# Nanobody variants against a Bacteroidota VOC family protein

The target is a VOC family protein from Bacteroidota: MNIPNGHQTVMPYLMLNNASAFISFVQQVFNAELTLERKRNEHQLMHAEVQINNSTIMFCDATEEWKAHTANLFVYVANADETYQKAVNAGAETIMPLSNQDYGRTCGITDPTGNVWWITSIH

The starting nanobody, numbered sequentially rather than by an antibody scheme: QLQLQESGPGLVKPSETLSLTCTVSGGSVNTFYYNGSWIRQPPGKGLEWIGHINFLRDTAYNPSLKNRVTISVDTSKNQFSLKLSSVTAADTAVYYCAREDLGTLEIDSRGQGTLVTVSS

A model of the two together, with the target as the first chain:
Amino acid sequence: MNIPNGHQTVMPYLMLNNASAFISFVQQVFNAELTLERKRNEHQLMHAEVQINNSTIMFCDATEEWKAHTANLFVYVANADETYQKAVNAGAETIMPLSNQDYGRTCGITDPTGNVWWITSIH
Amino acid sequence: QLQLQESGPGLVKPSETLSLTCTVSGGSVNTFYYNGSWIRQPPGKGLEWIGHINFLRDTAYNPSLKNRVTISVDTSKNQFSLKLSSVTAADTAVYYCAREDLGTLEIDSRGQGTLVTVSS
Repeated sequence: MNIPNGHQTVMPYLMLNNASAFISFVQQVFNAELTLERKRNEHQLMHAEVQINNSTIMFCDATEEWKAHTANLFVYVANADETYQKAVNAGAETIMPLSNQDYGRTCGITDPTGNVWWITSIH
Repeated sequence: QLQLQESGPGLVKPSETLSLTCTVSGGSVNTFYYNGSWIRQPPGKGLEWIGHINFLRDTAYNPSLKNRVTISVDTSKNQFSLKLSSVTAADTAVYYCAREDLGTLEIDSRGQGTLVTVSS
């Protein structure tokens, strides 16, 4: 089975209320790269992809047929404290404060489009 | 081998709806990696993109045409369709259906085209 370059066997595919806001958030917080963008109209995307390191997230603006749902995403980062600060500066709400856990330095945040990110760095 | 073939009436009266069908063979109309698209070329002019449809039936249309265009897909017949309402003589053109690569926007395959004349 040949998967396209830059894709993985399992990828998030998000139906969002504001895909453009999601792009801005992940670019600012996770240094994501916008790798594909197809507009539906002036304000909405019919398909988009971002890459965080080696992982691709696919998404679009929701439609009446494919309604928006929020996701929970676990993401490893180099420094959870730095990424947490970027998230707050980008408008994220904290749902679990930074702490040391047996699986790493971690926090939980909700992004401006409603997705939850469990941000973790390993020491 | 993938092939696309346009079909539909070659003559349409003003104010009526132009309706064309693209039949896909040697491959599937409903694929993630390709959009089904419609393009036209009026006499003596360049190519004009009309719109496309993806595997979720989401559509994007040329803004100058968007209120008059409907693109749909029928997976059971392996076809996608164009309807252009309220036509005038300016809509006389050769109409092509095509399959666009999602990532590059390059045309993967295109039909031979069909002339549609808008005339009384």

All structures and binding effects here are computed, not measured.

## L105F

Scored against the starting design, L105F is predicted to bind far worse. In the binder's CDR3, L105 rests against target R38. With phenylalanine there, the nanobody has no reliable placement on the target. The rigid ring may fit less easily than leucine, but there are no new contacts to check that against.

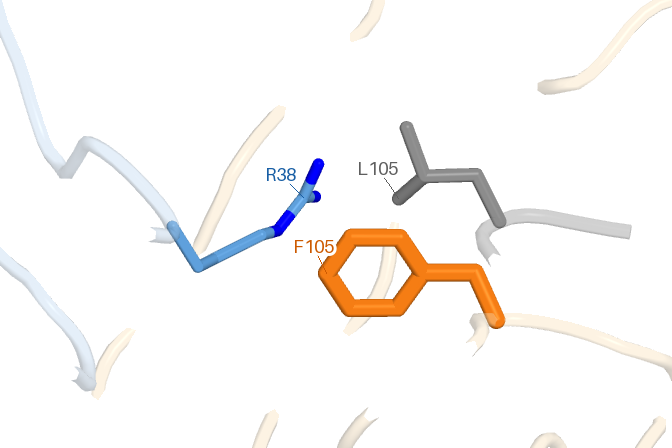
L105F beside target R38, with the old side chain in gray, the new one in orange and the target in blue. Each close-up shows one of several predicted models, with close polar atoms joined by dashes; the description keeps to bonds found in a majority of the models.

## F32L/L56M

The F32L/L56M variant binds far worse in the prediction. F32 in CDR1 lies against target H47 and M58, while L56 in CDR2 touches target W66 and makes a backbone hydrogen bond to it. The edited complex is too uncertain to read. Both replacements are hydrophobic, so shape probably matters, though either edit could be responsible.

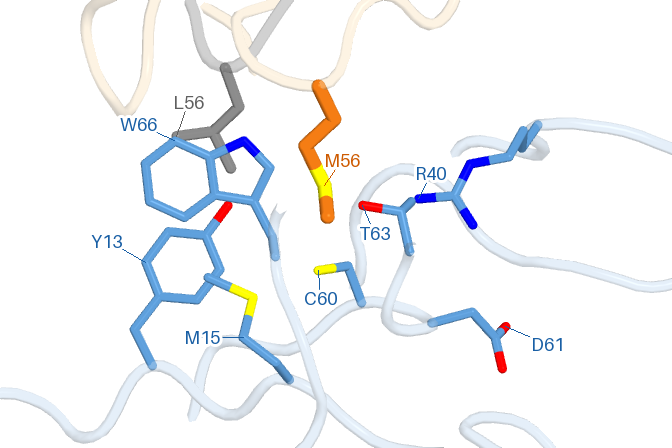
L56M among target residues including Y13, M15 and W66.

## H52Y

The computed effect of H52Y on binding is an improvement, and the edit enters the working design. Both rings at this CDR2 position sit against target M46. The contacts that change are in CDR1: binder Y33 leaves target P4 for H7 and hydrogen-bonds to target E49, while binder F32 loses target H47. The benefit may therefore come from a small shift in how the nanobody sits.

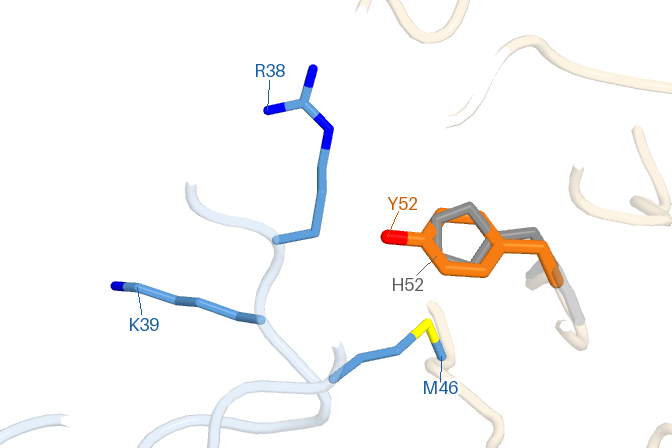
H52Y with target R38, K39 and M46.

## N54F/L56I

With N54F/L56I, modelled binding drops sharply. In the working design, binder N54 contacts target M46 and binder L56 contacts target W66; the variant gives no dependable structure. A bulky ring at 54 or a beta-branched residue at 56 could disturb CDR2, but the two effects cannot be separated.

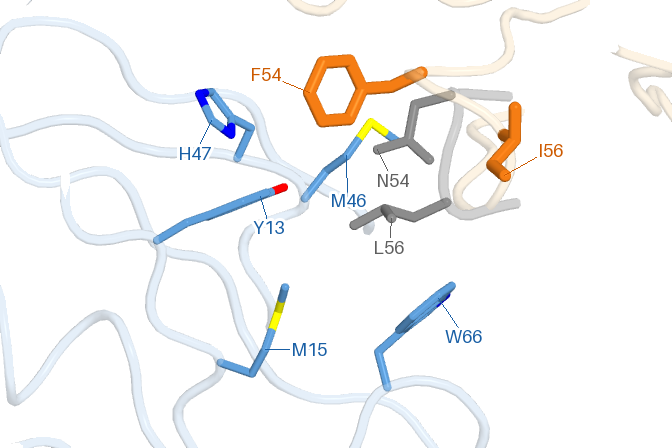
N54F/L56I near target Y13, M15, M46, H47 and W66.

## Y52G/L56M

Compared with the working design, Y52G/L56M has far worse predicted binding. Glycine removes the ring lying on target M46 and may loosen the backbone, while methionine replaces the leucine against target W66. No convincing bound arrangement emerges. L56M has now appeared in two poor pairs, neither of which isolates it.

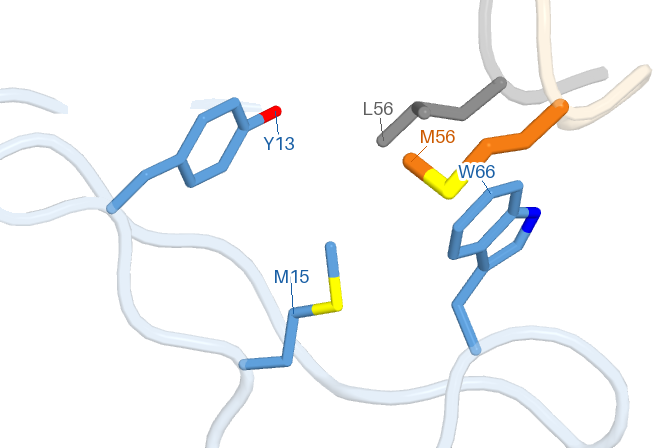
L56M with target Y13, M15 and W66.

## L105S

The L105S variant is expected to bind about as well as the working design, which keeps its leucine. Serine exchanges packing against target R38 for a hydrogen bond to it. Arginine offers both an aliphatic stalk and a polar tip, so one interaction plausibly compensates for the other.

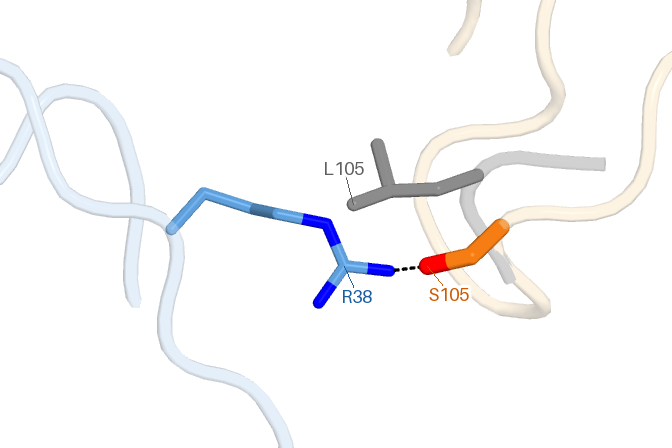
L105S next to target R38.

## G103W

The predicted effect of G103W is a reduction in binding, so glycine stays. G103 in CDR3 makes a backbone hydrogen bond to target R38. Tryptophan loses it and leans on target H7. Meanwhile, binder Y33 gives up target H7 and E49, and binder F32 regains target H47. The new packing seems too little to repay two lost hydrogen bonds.

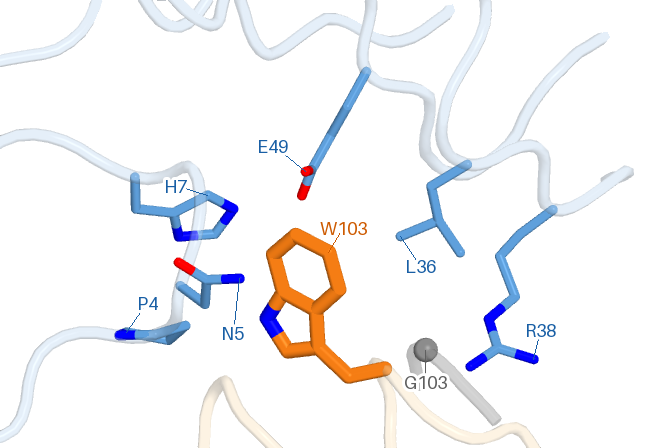
G103W among target residues including H7, L36, R38 and E49.

## A60L/T104P

Try A60L/T104P and binding falls steeply, per the model. Binder A60 sits against target R40, and binder T104 only grazes target R38. The variant cannot be placed with confidence. Leucine might crowd target R40, or proline might bend CDR3 unfavorably, but both are guesses.

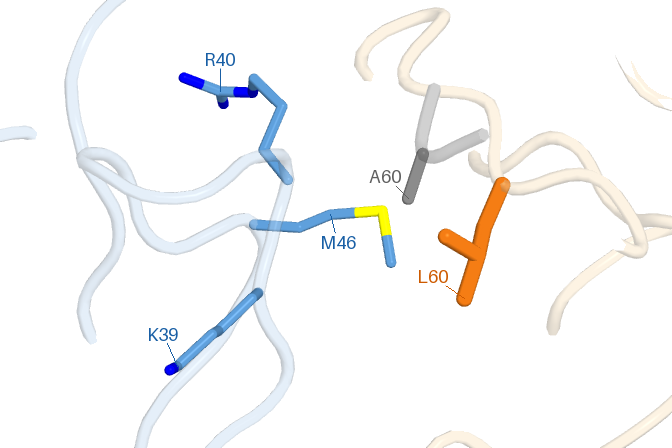
A60L near target K39, R40 and M46.

## D58A/L105D

Set against the working design, D58A/L105D is judged far worse in computed binding. D58 in CDR2 contacts target R40 and M46 and forms a salt bridge with that arginine, which alanine cannot do. Aspartate at binder 105 replaces the leucine on target R38. Opposite charges might look helpful there, but no trustworthy complex results, and each edit's share is unknown.

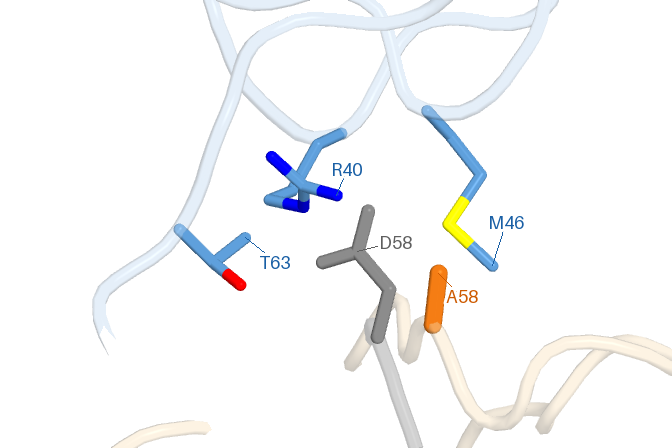
D58A with target R40, M46 and T63.

## G103Y

The G103Y variant is predicted to bind better, and the edit joins H52Y in the working design. Tyrosine keeps the backbone hydrogen bond to target R38, fits against target H7, L36 and E49, and hydrogen-bonds to that glutamate. As with tryptophan, binder Y33 loses target H7 and E49 while binder F32 recovers target H47. The likely difference is that tyrosine takes over both lost contacts without sacrificing the backbone bond.

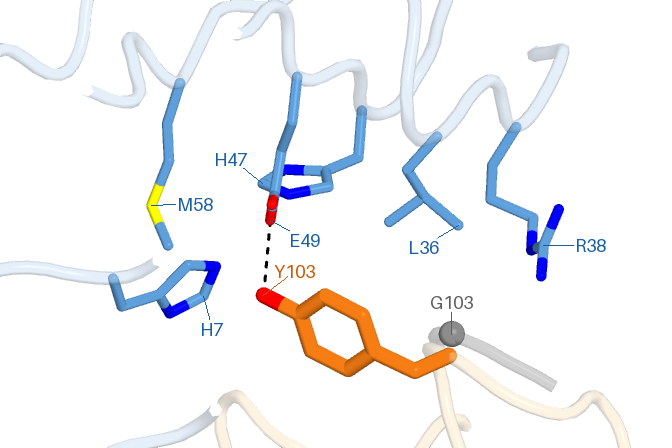
G103Y among target residues including H7, L36, R38 and E49.

## Y103A

The modelled effect of Y103A is a loss of binding, so tyrosine is retained. Alanine preserves the backbone bond to target R38 but loses the contacts with target H7, L36 and E49. This suggests that the tyrosine side chain itself contributes, beyond any stiffening from replacing glycine.

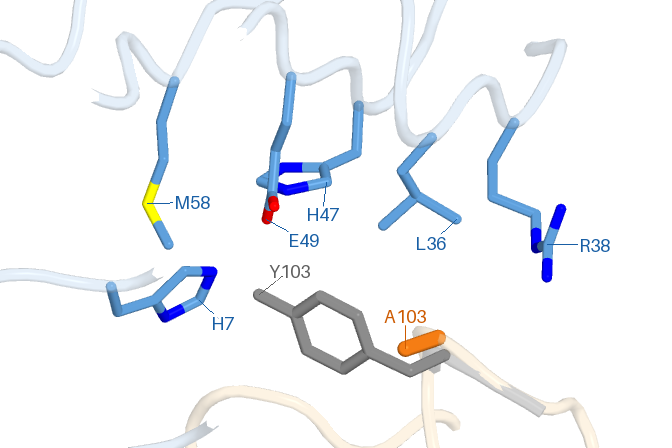
Y103A with target residues including H7, L36, R38 and E49.

## Y52F/Y103F

With Y52F/Y103F, predicted binding drops a long way. Each edit removes just a hydroxyl, one from the ring on target M46 and one from the ring that hydrogen-bonds to target E49. Losing that bond is a reasonable suspect, but the variant has no reliable bound structure, and binder position 52 changes too.

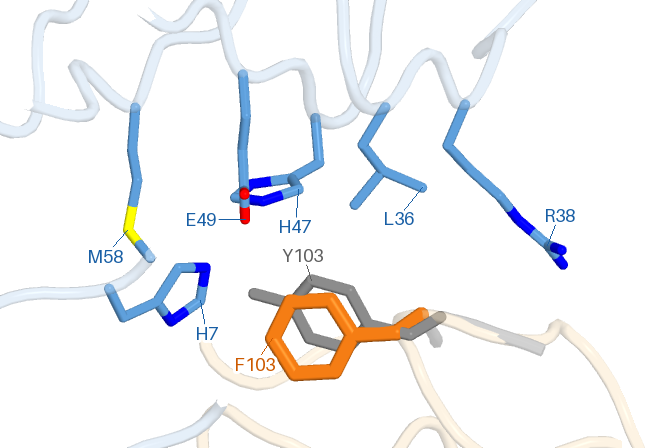
Y103F near target residues including H7, L36 and E49.

## Y103G/L105F

Scored against the working design, Y103G/L105F comes out far worse in predicted binding. Binder G103 merely brushes target L36, without tyrosine's packing or its hydrogen bonds to target R38 and E49. Binder F105 still lies on target R38. Binder Y33 returns to target H7 and E49, and binder F32 loses target H47. The earlier single edits suggest that both changes cost something.

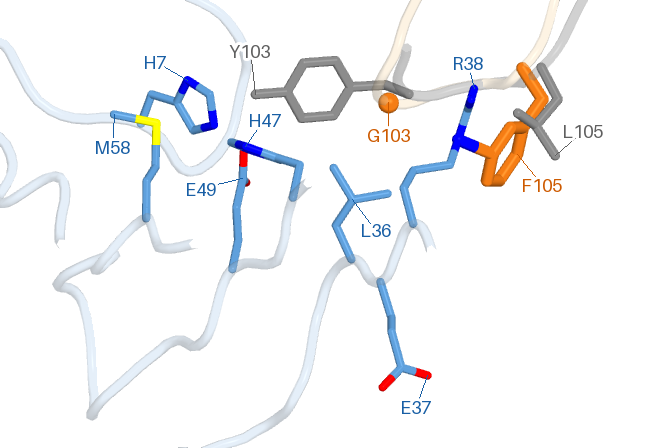
Y103G/L105F with target residues including H7, L36, R38 and E49.

## N35W/Y52H

The N35W/Y52H variant binds better in the model and becomes the working design. N35 in CDR1 has no lasting target contact, whereas tryptophan reaches target R38, M46 and H47. A broad indole suits such neighbors, since it can lie against arginine, sulfur and another ring. Binder 52 returns to histidine and still touches target M46. The new contacts point toward W35, but no variant isolates it, and the smaller histidine may help make room.

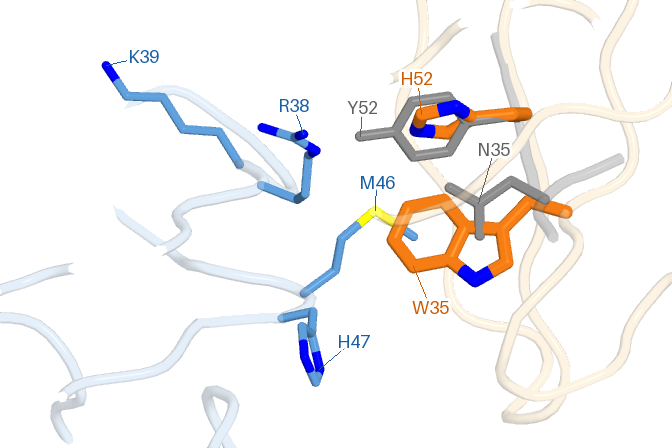
N35W/Y52H beside target R38, K39, M46 and H47.

## G36M/Y61E

The computed effect of G36M/Y61E is neutral, and neither edit is carried forward. Neither binder position makes a steady contact with the target before or after, which probably explains why such large chemical changes matter so little.

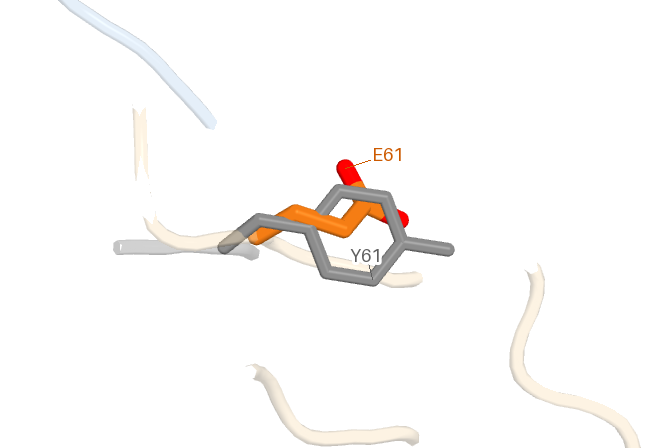
Y61E, with no target residue close enough to be drawn.

## D58F

Try D58F and modelled binding drops heavily, so aspartate stays. Phenylalanine keeps target M46 and adds target C60, T63 and W66, but loses both the packing and the salt bridge with target R40. Elsewhere, binder F32 loses target Y13, binder Y103 loses target H7, and binder Y33 picks up target P4. Extra hydrophobic contact apparently cannot make up for the missing charge pair and these shifts.

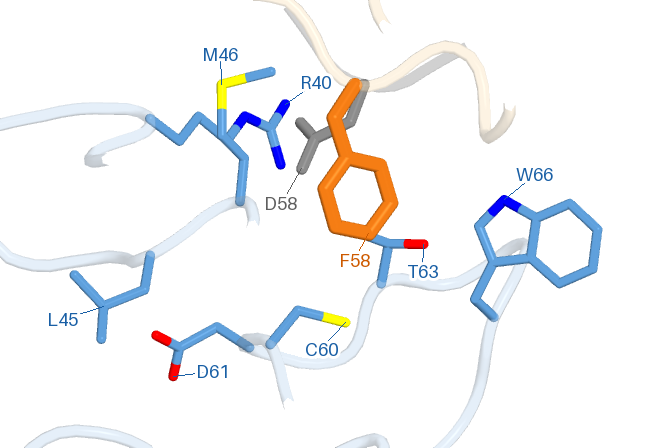
D58F among target residues including R40, M46, C60, T63 and W66.

## The final design and what the target wants

The best design overall carries N35W/G103Y, with position 52 back at histidine. It is predicted to bind far better than the start, with a confidently modelled interface.

Final sequence: QLQLQESGPGLVKPSETLSLTCTVSGGSVNTFYYWGSWIRQPPGKGLEWIGHINFLRDTAYNPSLKNRVTISVDTSKNQFSLKLSSVTAADTAVYYCAREDLYTLEIDSRGQGTLVTVSS

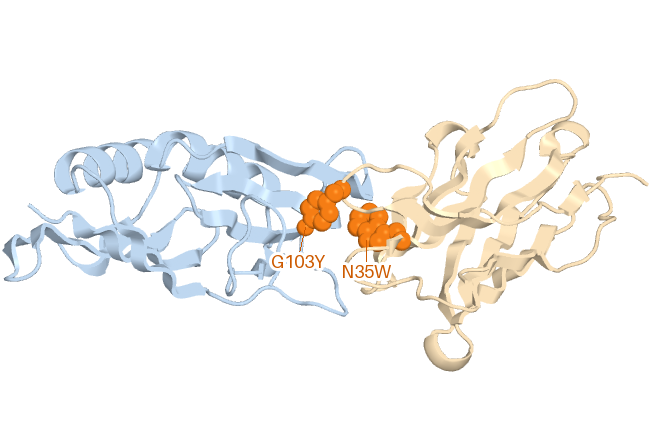
The whole final complex, with the target in pale blue, the binder in pale orange and the side chains that differ from the start as orange spheres.

The predictions favor aromatic side chains at two binder positions. Tyrosine at 103 covers target H7 and L36 and hydrogen-bonds to target E49 while keeping the backbone bond to target R38. Tryptophan at 35, tested only alongside H52, spans target R38, M46 and H47.

They also favor aspartate at binder 58, paired with target R40. Around it, the best design keeps binder H52 and N54 on target M46, L56 on target W66, a small A60 on target R40, and aromatic F32 on target Y13, H47 and M58. The individual needs of binder 32, 54, 56 and 60 are less certain, because they change only in pairs. Binder F55, R57 and L102 are never varied; they engage target Y13, E65 and the L36, R38 and H47 patch, respectively. At binder 105, leucine and serine fare about equally.

The predictions disfavor phenylalanine at binder 58 or 105, and glycine, alanine or tryptophan in place of Y103. Added bulk appears to pay where it reaches more of the target while preserving the polar contacts to target R38, R40 and E49.